The target is a cyclophilin-like domain-containing protein from Actinomycetes, and the sequence used here may represent a single domain of it.

Target sequence: MRIQISIGGERLTATLSEGAAVRDLVAQLPVTVYMVDHGQFEKTGRLPSPLSREGQPDGADPDVGDVGYYAPGNDLVLYYGDQSYFPGIVILGRLDGDAAQRLARLDGPVRARVEARDD

The binder is an antibody Fv, with its heavy and light chains each numbered sequentially.

Starting design: VH: QVQLQQSGAELVRPGTSVKVSCKASGYTSTSEIIQWIKQRPGQGLEWIGVILLDLDASDYNANFKGKATLTADKSSSIVYMQLSSLTSDDSAVYFCARGTPYPYSPLEYWGQGTTLTVSS VL: DVVMTQTPLSLPVSLGDQASISCSSSQSLLGSNGNNYLHWYLQKPGQSPKLLIYKASNRASGVPDRFSGSGSGTYFTLKISRVEAEDLGVYFCSQYYTYRFTFGGGTKLEIK

Backbone model:
């Protein structure tokens, strides 16, 4: 499953895994998410509706380029820095190509339009 | 107003276990990140770990893996810390603390502390 | 883990003096959003720590303006322009730049 993320004049794509969380995300698309930076690691913004954590571990250790979900905040998270394990993180997939580097250069806060992409 | 109410002081024997509690109250949000901090007499602060109350999900400082176990009871808004195989090095004041439901948040609210004395 | 180093460990003062406490980190605490994830706490005798300064320079609610924080990256300073008796206690810096808290060793502010 692929999505497009239009953010700050950039057009990024991501490849999502399978599972209930990804299905719940795709069911809400298209969405516009108001994103802010947290540290030097991530842009985050609240989704309209929560995602299922069915079949997911209690947390995750995100890597550069991960597309994540932070359950306590109901946030979509785009990782452009390396971070340690934290409970409540669900990994949904990966940003394609050099998208993480392009994301890191965008000043926040910024709106992101997220939409499903035909394969 | 946000409050963190901790259980009372404990006097225990070496080799036993103890369970201390921290009850969160005074707000409308259900999402909580609760941190646990140790302070030995006359010493600084040491982070033990973090628990997400709503998800009963936790992580630990490596120095406390196997020593501390964090659990949560969402229905009562209480988190627990169990300390096992107690020694005199575990004698300390233990604090629970929180900020916003996000990492990176400073610890704006602190419990009153629970004094643990491990005595032979 | 990020190592936090405070100096001095003990700071004797007379009431009304200016006080200055330093904190350094083993890595930068400056985020891409311009925030420094360095916080200061005061623990008065017999009490729990209380948040004093967050994100290097912002006073927490109810904190008098004689307290100021400054610095960026790896080096930070807390200043008290005129020390009062209620300011006595132990000051801790901390980082929450990573998902794992670490604290400085503390600075005891006490009367000469």
């Amino acid at each position: 499953m692929r999505i497009q993320i239009s953010i700050g004049g950039e057009r990024l794509t991501a490849t999502l895994s399978e599972g209930a969380a990804v299905r719940d995300l795709v069911a809400q698309l298209p969405v516009t998410v108001y994103m802010v930076d947290h540290g030097q690691f991530e842009k985050t913004g609240r989704l309209p509706s929560p995602l299922s954590r069915e079949g997911q571990p209690d947390g995750a250790d995100p890597d550069v380029g991960d597309v994540g979900y932070y359950a306590p905040g109901n946030d979509l998270v785009l990782y452009y820095g390396d971070q340690s394990y934290f409970p409540g993180i669900v990994i949904l997939g990966r940003l394609d190509g050099d998208a993480a580097q392009r994301l890191a250069r965008l000043d926040g806060p910024v709106r992101a339009r997220v939409e499903a992409r035909d394969d | 107003q946000v409050q963190l109410q901790q259980s009372g002081a404990e006097l225990v024997r070496p080799g036993t276990s103890v369970k201390v509690s921290c009850k969160a109250s005074g707000y409308t949000s259900t999402s909580e990140i609760i941190q646990w901090i140790k302070q030995r007499p006359g010493q600084g602060l040491e982070w033990i770990g973090v628990i997400l109350l709503d998800l009963d999900a936790s992580d630990y400082n490596a120095n406390f893996k196997g020593k501390a176990t964090l659990t949560a009871d969402k229905s009562s808004s209480i988190v627990y810390m169990q300390l096992s195989s107690l020694t005199s090095d575990d004698s300390a004041v233990y604090f629970c603390a929180r900020g916003t439901p996000y990492p990176y948040s400073p610890l704006e609210y602190w419990g009153q502390g629970t004094t643990l004395t491990v005595s032979s | 883990d990020v190592v936090m180093t405070q100096t001095p460990l003990s700071l004797p003062v007379s009431l009304g003096d200016q006080a200055s406490i330093s904190c350094s980190s083993s890595q930068s605490l400056l985020g891409s959003n311009g925030n420094n994830y360095l916080h200061w706490y005061l623990q008065k005798p017999g009490q729990s720590p209380k948040l004093l300064i967050y994100k290097a320079s912002n006073r927490a609610s109810g904190v008098p303006d004689r307290f100021s924080g400054s610095g960026s990256g790896t080096y930070f300073t807390l200043k008290i322009s005129r020390v009062e008796a209620e300011d006595l206690g132990v000051y801790f810096c901390s980082q929450y730049y990573t998902y794992r808290f670490t604290f400085g060793g503390g600075t005891k502010l006490e009367i000469k």

The site includes the target's stretch from D37 to E42, a patch running from Y70 to D75, and the loop from Q83 to P87. The light chain mainly meets the first and the heavy chain the second, while both reach the loop. All structures and outcomes below are computational predictions, untested by experiment.

## Heavy V50W + P103F

Heavy V50, in CDR-H2, rests against target F86 and P87, and heavy P103, in CDR-H3, against Y70 and F86. The mutant is predicted to bind far more weakly than the starting design. No reliable binding mode emerges. Two large rings may crowd F86, though their effects cannot be separated.

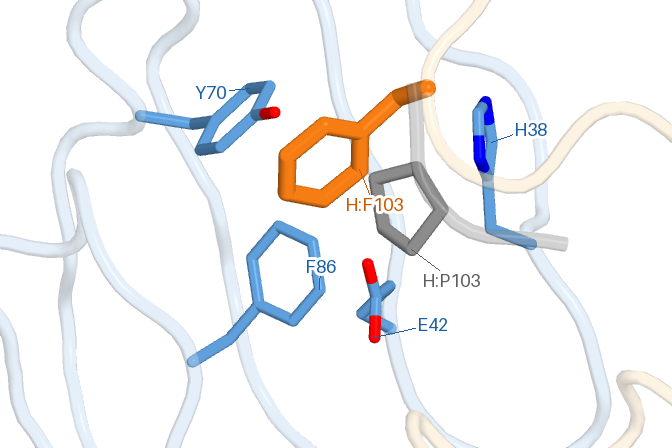
Heavy P103F laid onto the earlier design's pose near target H38, E42, Y70 and F86, with the old side chain gray, the new one orange and target residues blue. Only one of the repeated predictions is pictured each time, with dashes for its possible hydrogen bonds; the text follows the consensus of the predictions, so the two can differ.

## Heavy I33R + light Y97L

Heavy I33 contacts target F86, while light Y97, in CDR-L3, hydrogen-bonds to Q40 and lies against F41. Predicted affinity falls. The arginine keeps the F86 contact and bonds to Y70, and the leucine covers G39, Q40 and F41. Elsewhere, light S32 loses a hydrogen bond to the target's G39 backbone. Placing a charge among aromatic rings may be costly, but either substitution could be responsible.

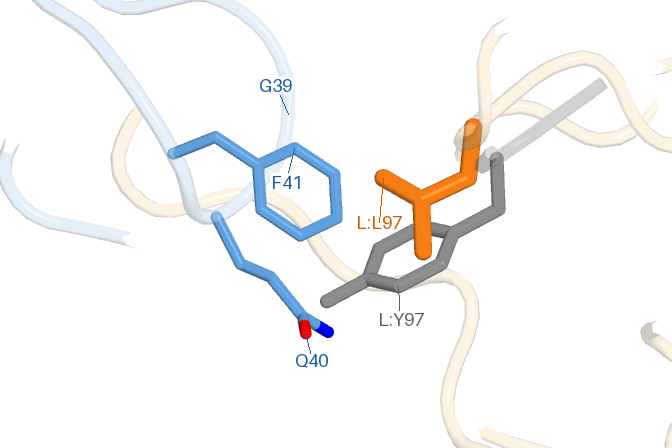
Light Y97L beside target G39, Q40 and F41.

## Heavy P101N + light N33D

Heavy P101 bonds through its backbone to target Y70, and light N33, in CDR-L1, bonds to the backbone of D37. Together the substitutions are predicted to stabilize the complex, and this mutant becomes the current lead. Heavy N101 retains the Y70 bond and adds one to the target's P72 backbone, whereas light D33 only grazes D37 and G39. The added bond, which proline cannot donate, is a plausible but unisolated source of the gain.

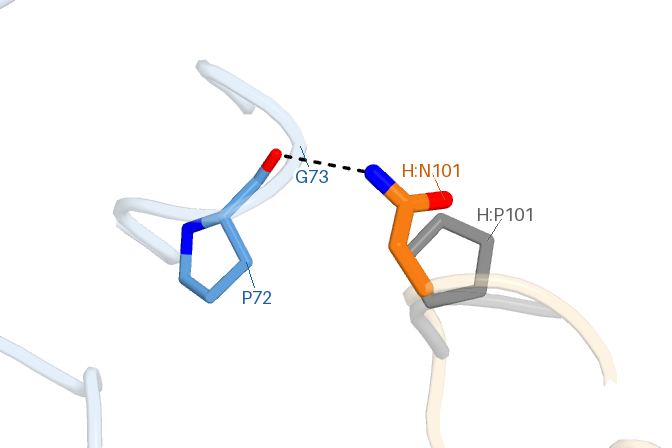
Heavy P101N beside target P72 and G73.

## Heavy V50F + light Y99W

Heavy V50 sits against target F86 and P87. Light Y99, in CDR-L3, bonds to E42 and lines Q83 through F86 as well as I89. The pair is predicted to impair binding severely, and the complex cannot be modelled with confidence. A ring at heavy 50 may again be too bulky, and tryptophan also lacks the tyrosine's hydroxyl.

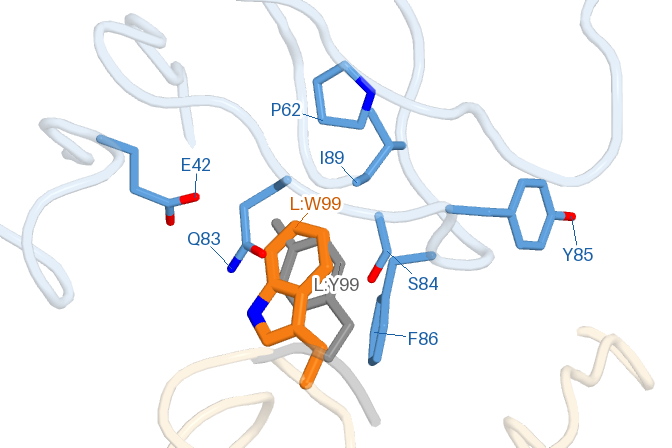
Light Y99W with target E42, P62, Q83 to F86, and I89.

## Light G31K + S32T

Light G31 lightly brushes target G39 and Q40. Light S32 contacts Q40 and hydrogen-bonds to Y80 and the G39 backbone. Predicted affinity falls sharply. The binder shifts, with K31 reaching target F41 and S84 and T32 left grazing F41 and D82. Losing glycine's flexibility or adding threonine's branch may disturb the loop's backbone pairing with G39.

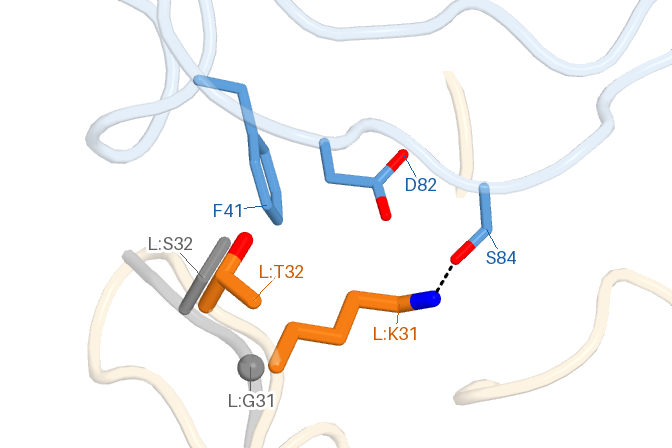
Light S32T + G31K, with the old binder laid onto the new pose, near target F41, D82 and S84.

## Light Y96F

Light Y96 has only marginal contact with target F86. Removing its hydroxyl leaves predicted affinity essentially unchanged, and the current lead is kept. The phenylalanine is equally peripheral, so the hydroxyl appears dispensable, despite some rearrangement of nearby contacts.

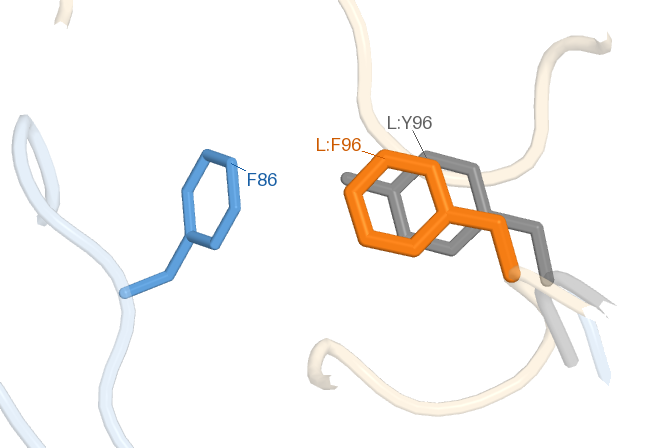
Light Y96F beside target F86.

## Heavy D56I + Y104R

Heavy D56 lies at the edge of the site, near target D58. Heavy Y104 rests on H38, F41 and E42 and bonds to E42 and Q83. This mutant is predicted to bind worse. The isoleucine finds no stable partner, and the arginine keeps F41 and forms a salt bridge with E42 but gives up H38 and Q83. Charge pairing may not repay the loss of the ring, although D56I could also contribute.

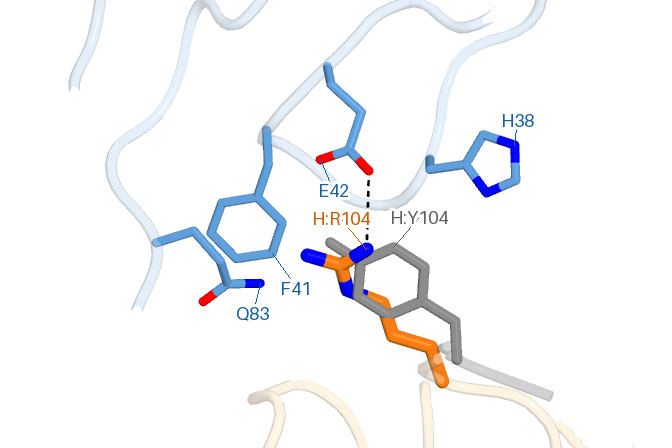
Heavy Y104R among target H38, F41, E42 and Q83.

## Light Y97M

Light Y97 contacts target Q40 and F41, with a hydrogen bond to Q40. With methionine here the Fv is predicted to bind more tightly, making this mutant the current lead. M97 forgoes the bond but spans G39, Q40 and F41, and light Y99 gains a backbone bond to target Q83. A flexible nonpolar chain probably follows this surface better than a rigid ring. Leucine reached the same residues, but its own effect is obscured by the accompanying heavy I33R.

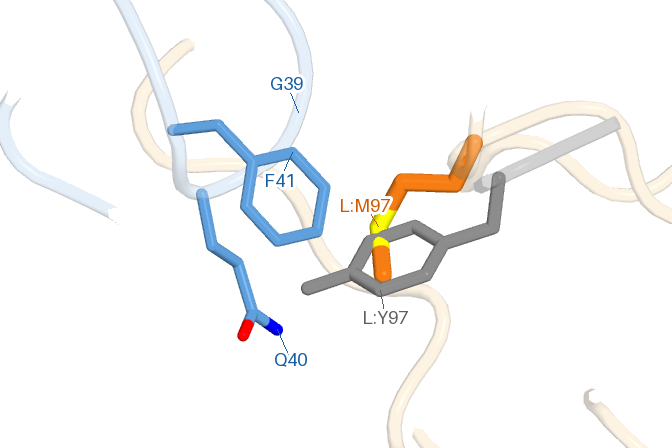
Light Y97M against target G39, Q40 and F41.

## Heavy Y102T + light Y99T

Heavy Y102 lies across target Y70, G73 and D75, bonding to D75. Light Y99 bonds to E42, Y79 and Q83 and contacts F86 and I89. The substitutions are predicted to destabilize the complex greatly. Heavy T102 scarcely reaches Y70, and light T99 stays on the Q83 to F86 loop but loses E42, Y79 and I89. Threonine supplies a hydroxyl, apparently without the necessary reach.

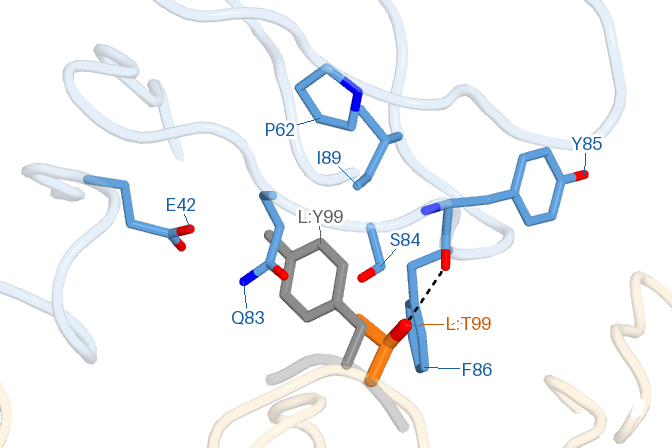
Light Y99T with target E42, P62, Q83 to F86, and I89.

## Heavy N101P + light M97Y

These substitutions restore starting residues where heavy N101 bonds to target Y70 and P72 and light M97 covers G39 to F41. Predicted affinity drops below that of the current lead. The P72 bond disappears, and the tyrosine contacts G39 and F41 but not Q40. This agrees with the earlier gains without establishing a separate effect for N101.

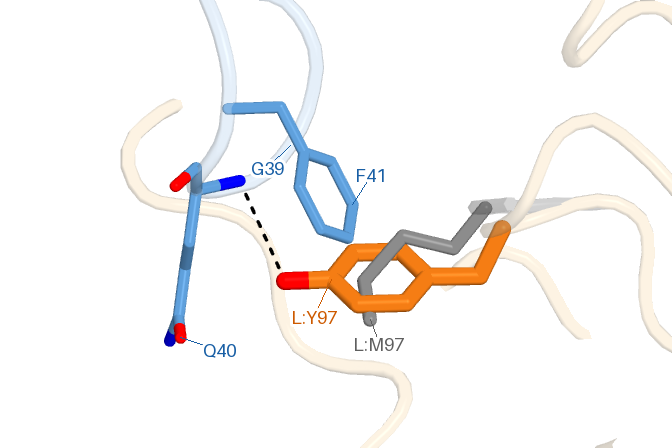
Light M97Y beside target G39, Q40 and F41.

## Light L30E

Light L30 bonds to target Q40 through its backbone. Glutamate here is predicted to impair binding. That bond survives, but light D33, Y37 and Y99 lose contacts with target D37, G39 and Q83, respectively. The direct contact does not explain the result, and the charge may instead unsettle CDR-L1.

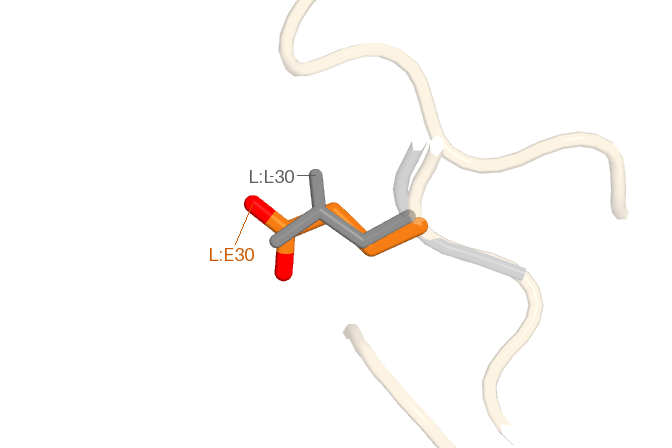
Close-up of light L30E, with no target residue near enough to be drawn.

## Light L30Y + Y37H

Light L30 makes its backbone bond to target Q40, and light Y37 lies against G39. The mutant is predicted to bind about as well as the current lead, which is retained. Both new residues only skim these partners, but light S32 takes up a backbone bond to target Q40 and heavy Y104 meets G39. Such compensation may account for the tolerance.

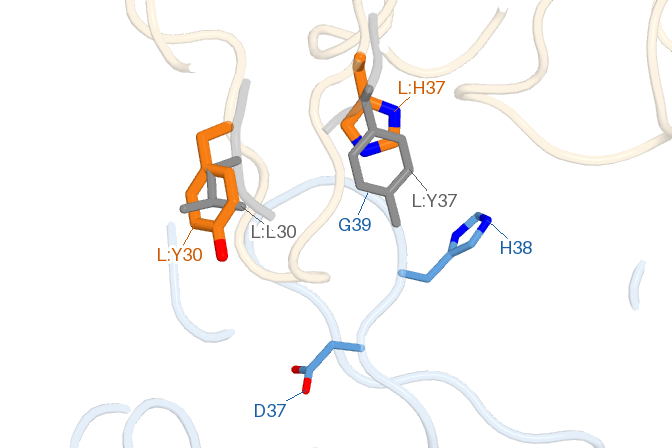
Light Y37H + L30Y near target D37, H38 and G39.

## Heavy I33V + light S32N

Heavy I33 contacts target F86, while light S32 touches D37 and bonds to G39 and Y80. Predicted affinity rises, and both substitutions enter the current lead. The smaller valine only brushes Y70 and F86. The asparagine preserves the backbone pairing with G39 and the Y80 bond, and now also rests against Y80. Unlike threonine, it does not branch next to the backbone, which may suit this loop, but the valine may share the credit.

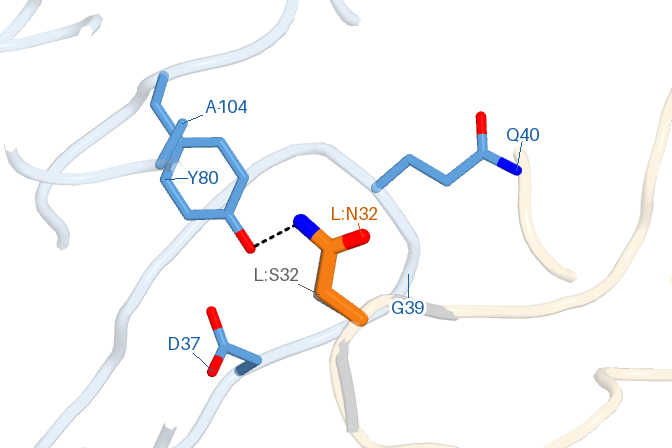
Light S32N with target D37, G39, Q40, Y80 and A104.

## Heavy L52R + light Y99F

Heavy L52, in CDR-H2, contacts target P72, F86 and P87. Light Y99 bonds to E42 and Y79 while lying along Q83, S84, F86 and I89. This mutant is predicted to bind much worse, and it yields no dependable pose. Either a charge in the nonpolar patch or the missing hydroxyl could be the cause.

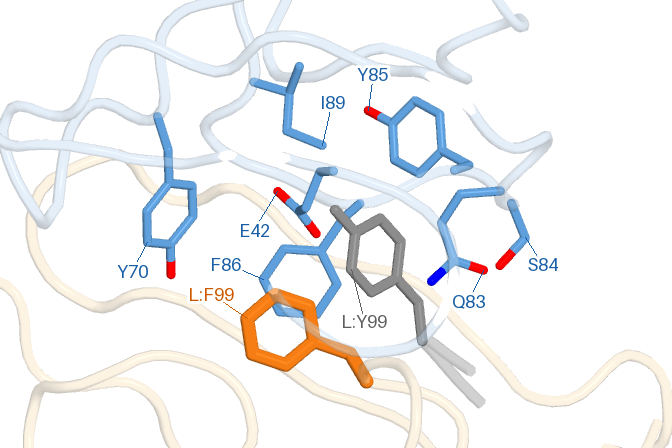
Light Y99F laid onto the earlier design's pose near target E42, Y70, Q83 to F86, and I89.

## The resulting design and its interface

The best design carries heavy I33V + P101N and light S32N + N33D + Y97M. It is predicted to bind far more tightly than the starting design, with a confidently modelled interface.

Final design: VH: QVQLQQSGAELVRPGTSVKVSCKASGYTSTSEVIQWIKQRPGQGLEWIGVILLDLDASDYNANFKGKATLTADKSSSIVYMQLSSLTSDDSAVYFCARGTNYPYSPLEYWGQGTTLTVSS VL: DVVMTQTPLSLPVSLGDQASISCSSSQSLLGNDGNNYLHWYLQKPGQSPKLLIYKASNRASGVPDRFSGSGSGTYFTLKISRVEAEDLGVYFCSQYMTYRFTFGGGTKLEIK

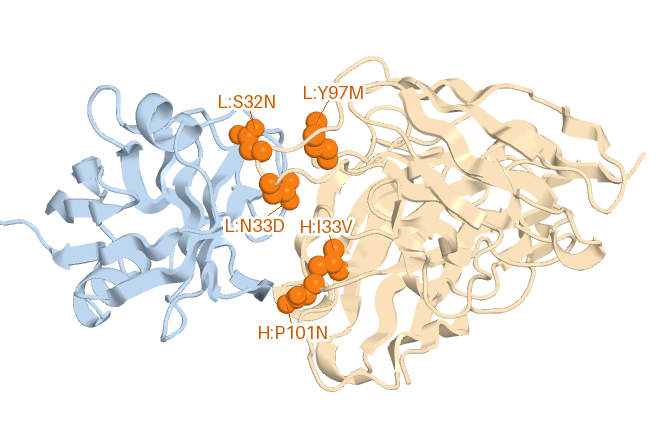
The whole final complex, with the target pale blue, the binder pale orange and side chains that differ from the start as orange spheres.

Around target P72, F86 and P87, the predictions favor modestly sized nonpolar residues: valine at heavy 33 and 50, leucine at heavy 52 and proline at heavy 103. They also favor keeping tyrosines that combine packing with hydrogen bonds, namely heavy Y102 at target D75, heavy Y104 at E42 and light Y99 at E42 and Y79. These preferences rest on paired substitutions, as does that for asparagine at heavy 101, which bonds to the target's P72 backbone.

Along target D37 to F41, the best-supported choice is a flexible methionine at light 97, accompanied by an asparagine at light 32 that maintains the bonds to G39 and Y80. The predictions argue against large rings or arginine crowded around target F86, replacement of the three anchoring tyrosines, glutamate at light 30, and CDR-L1 changes that break the backbone pairing with target G39.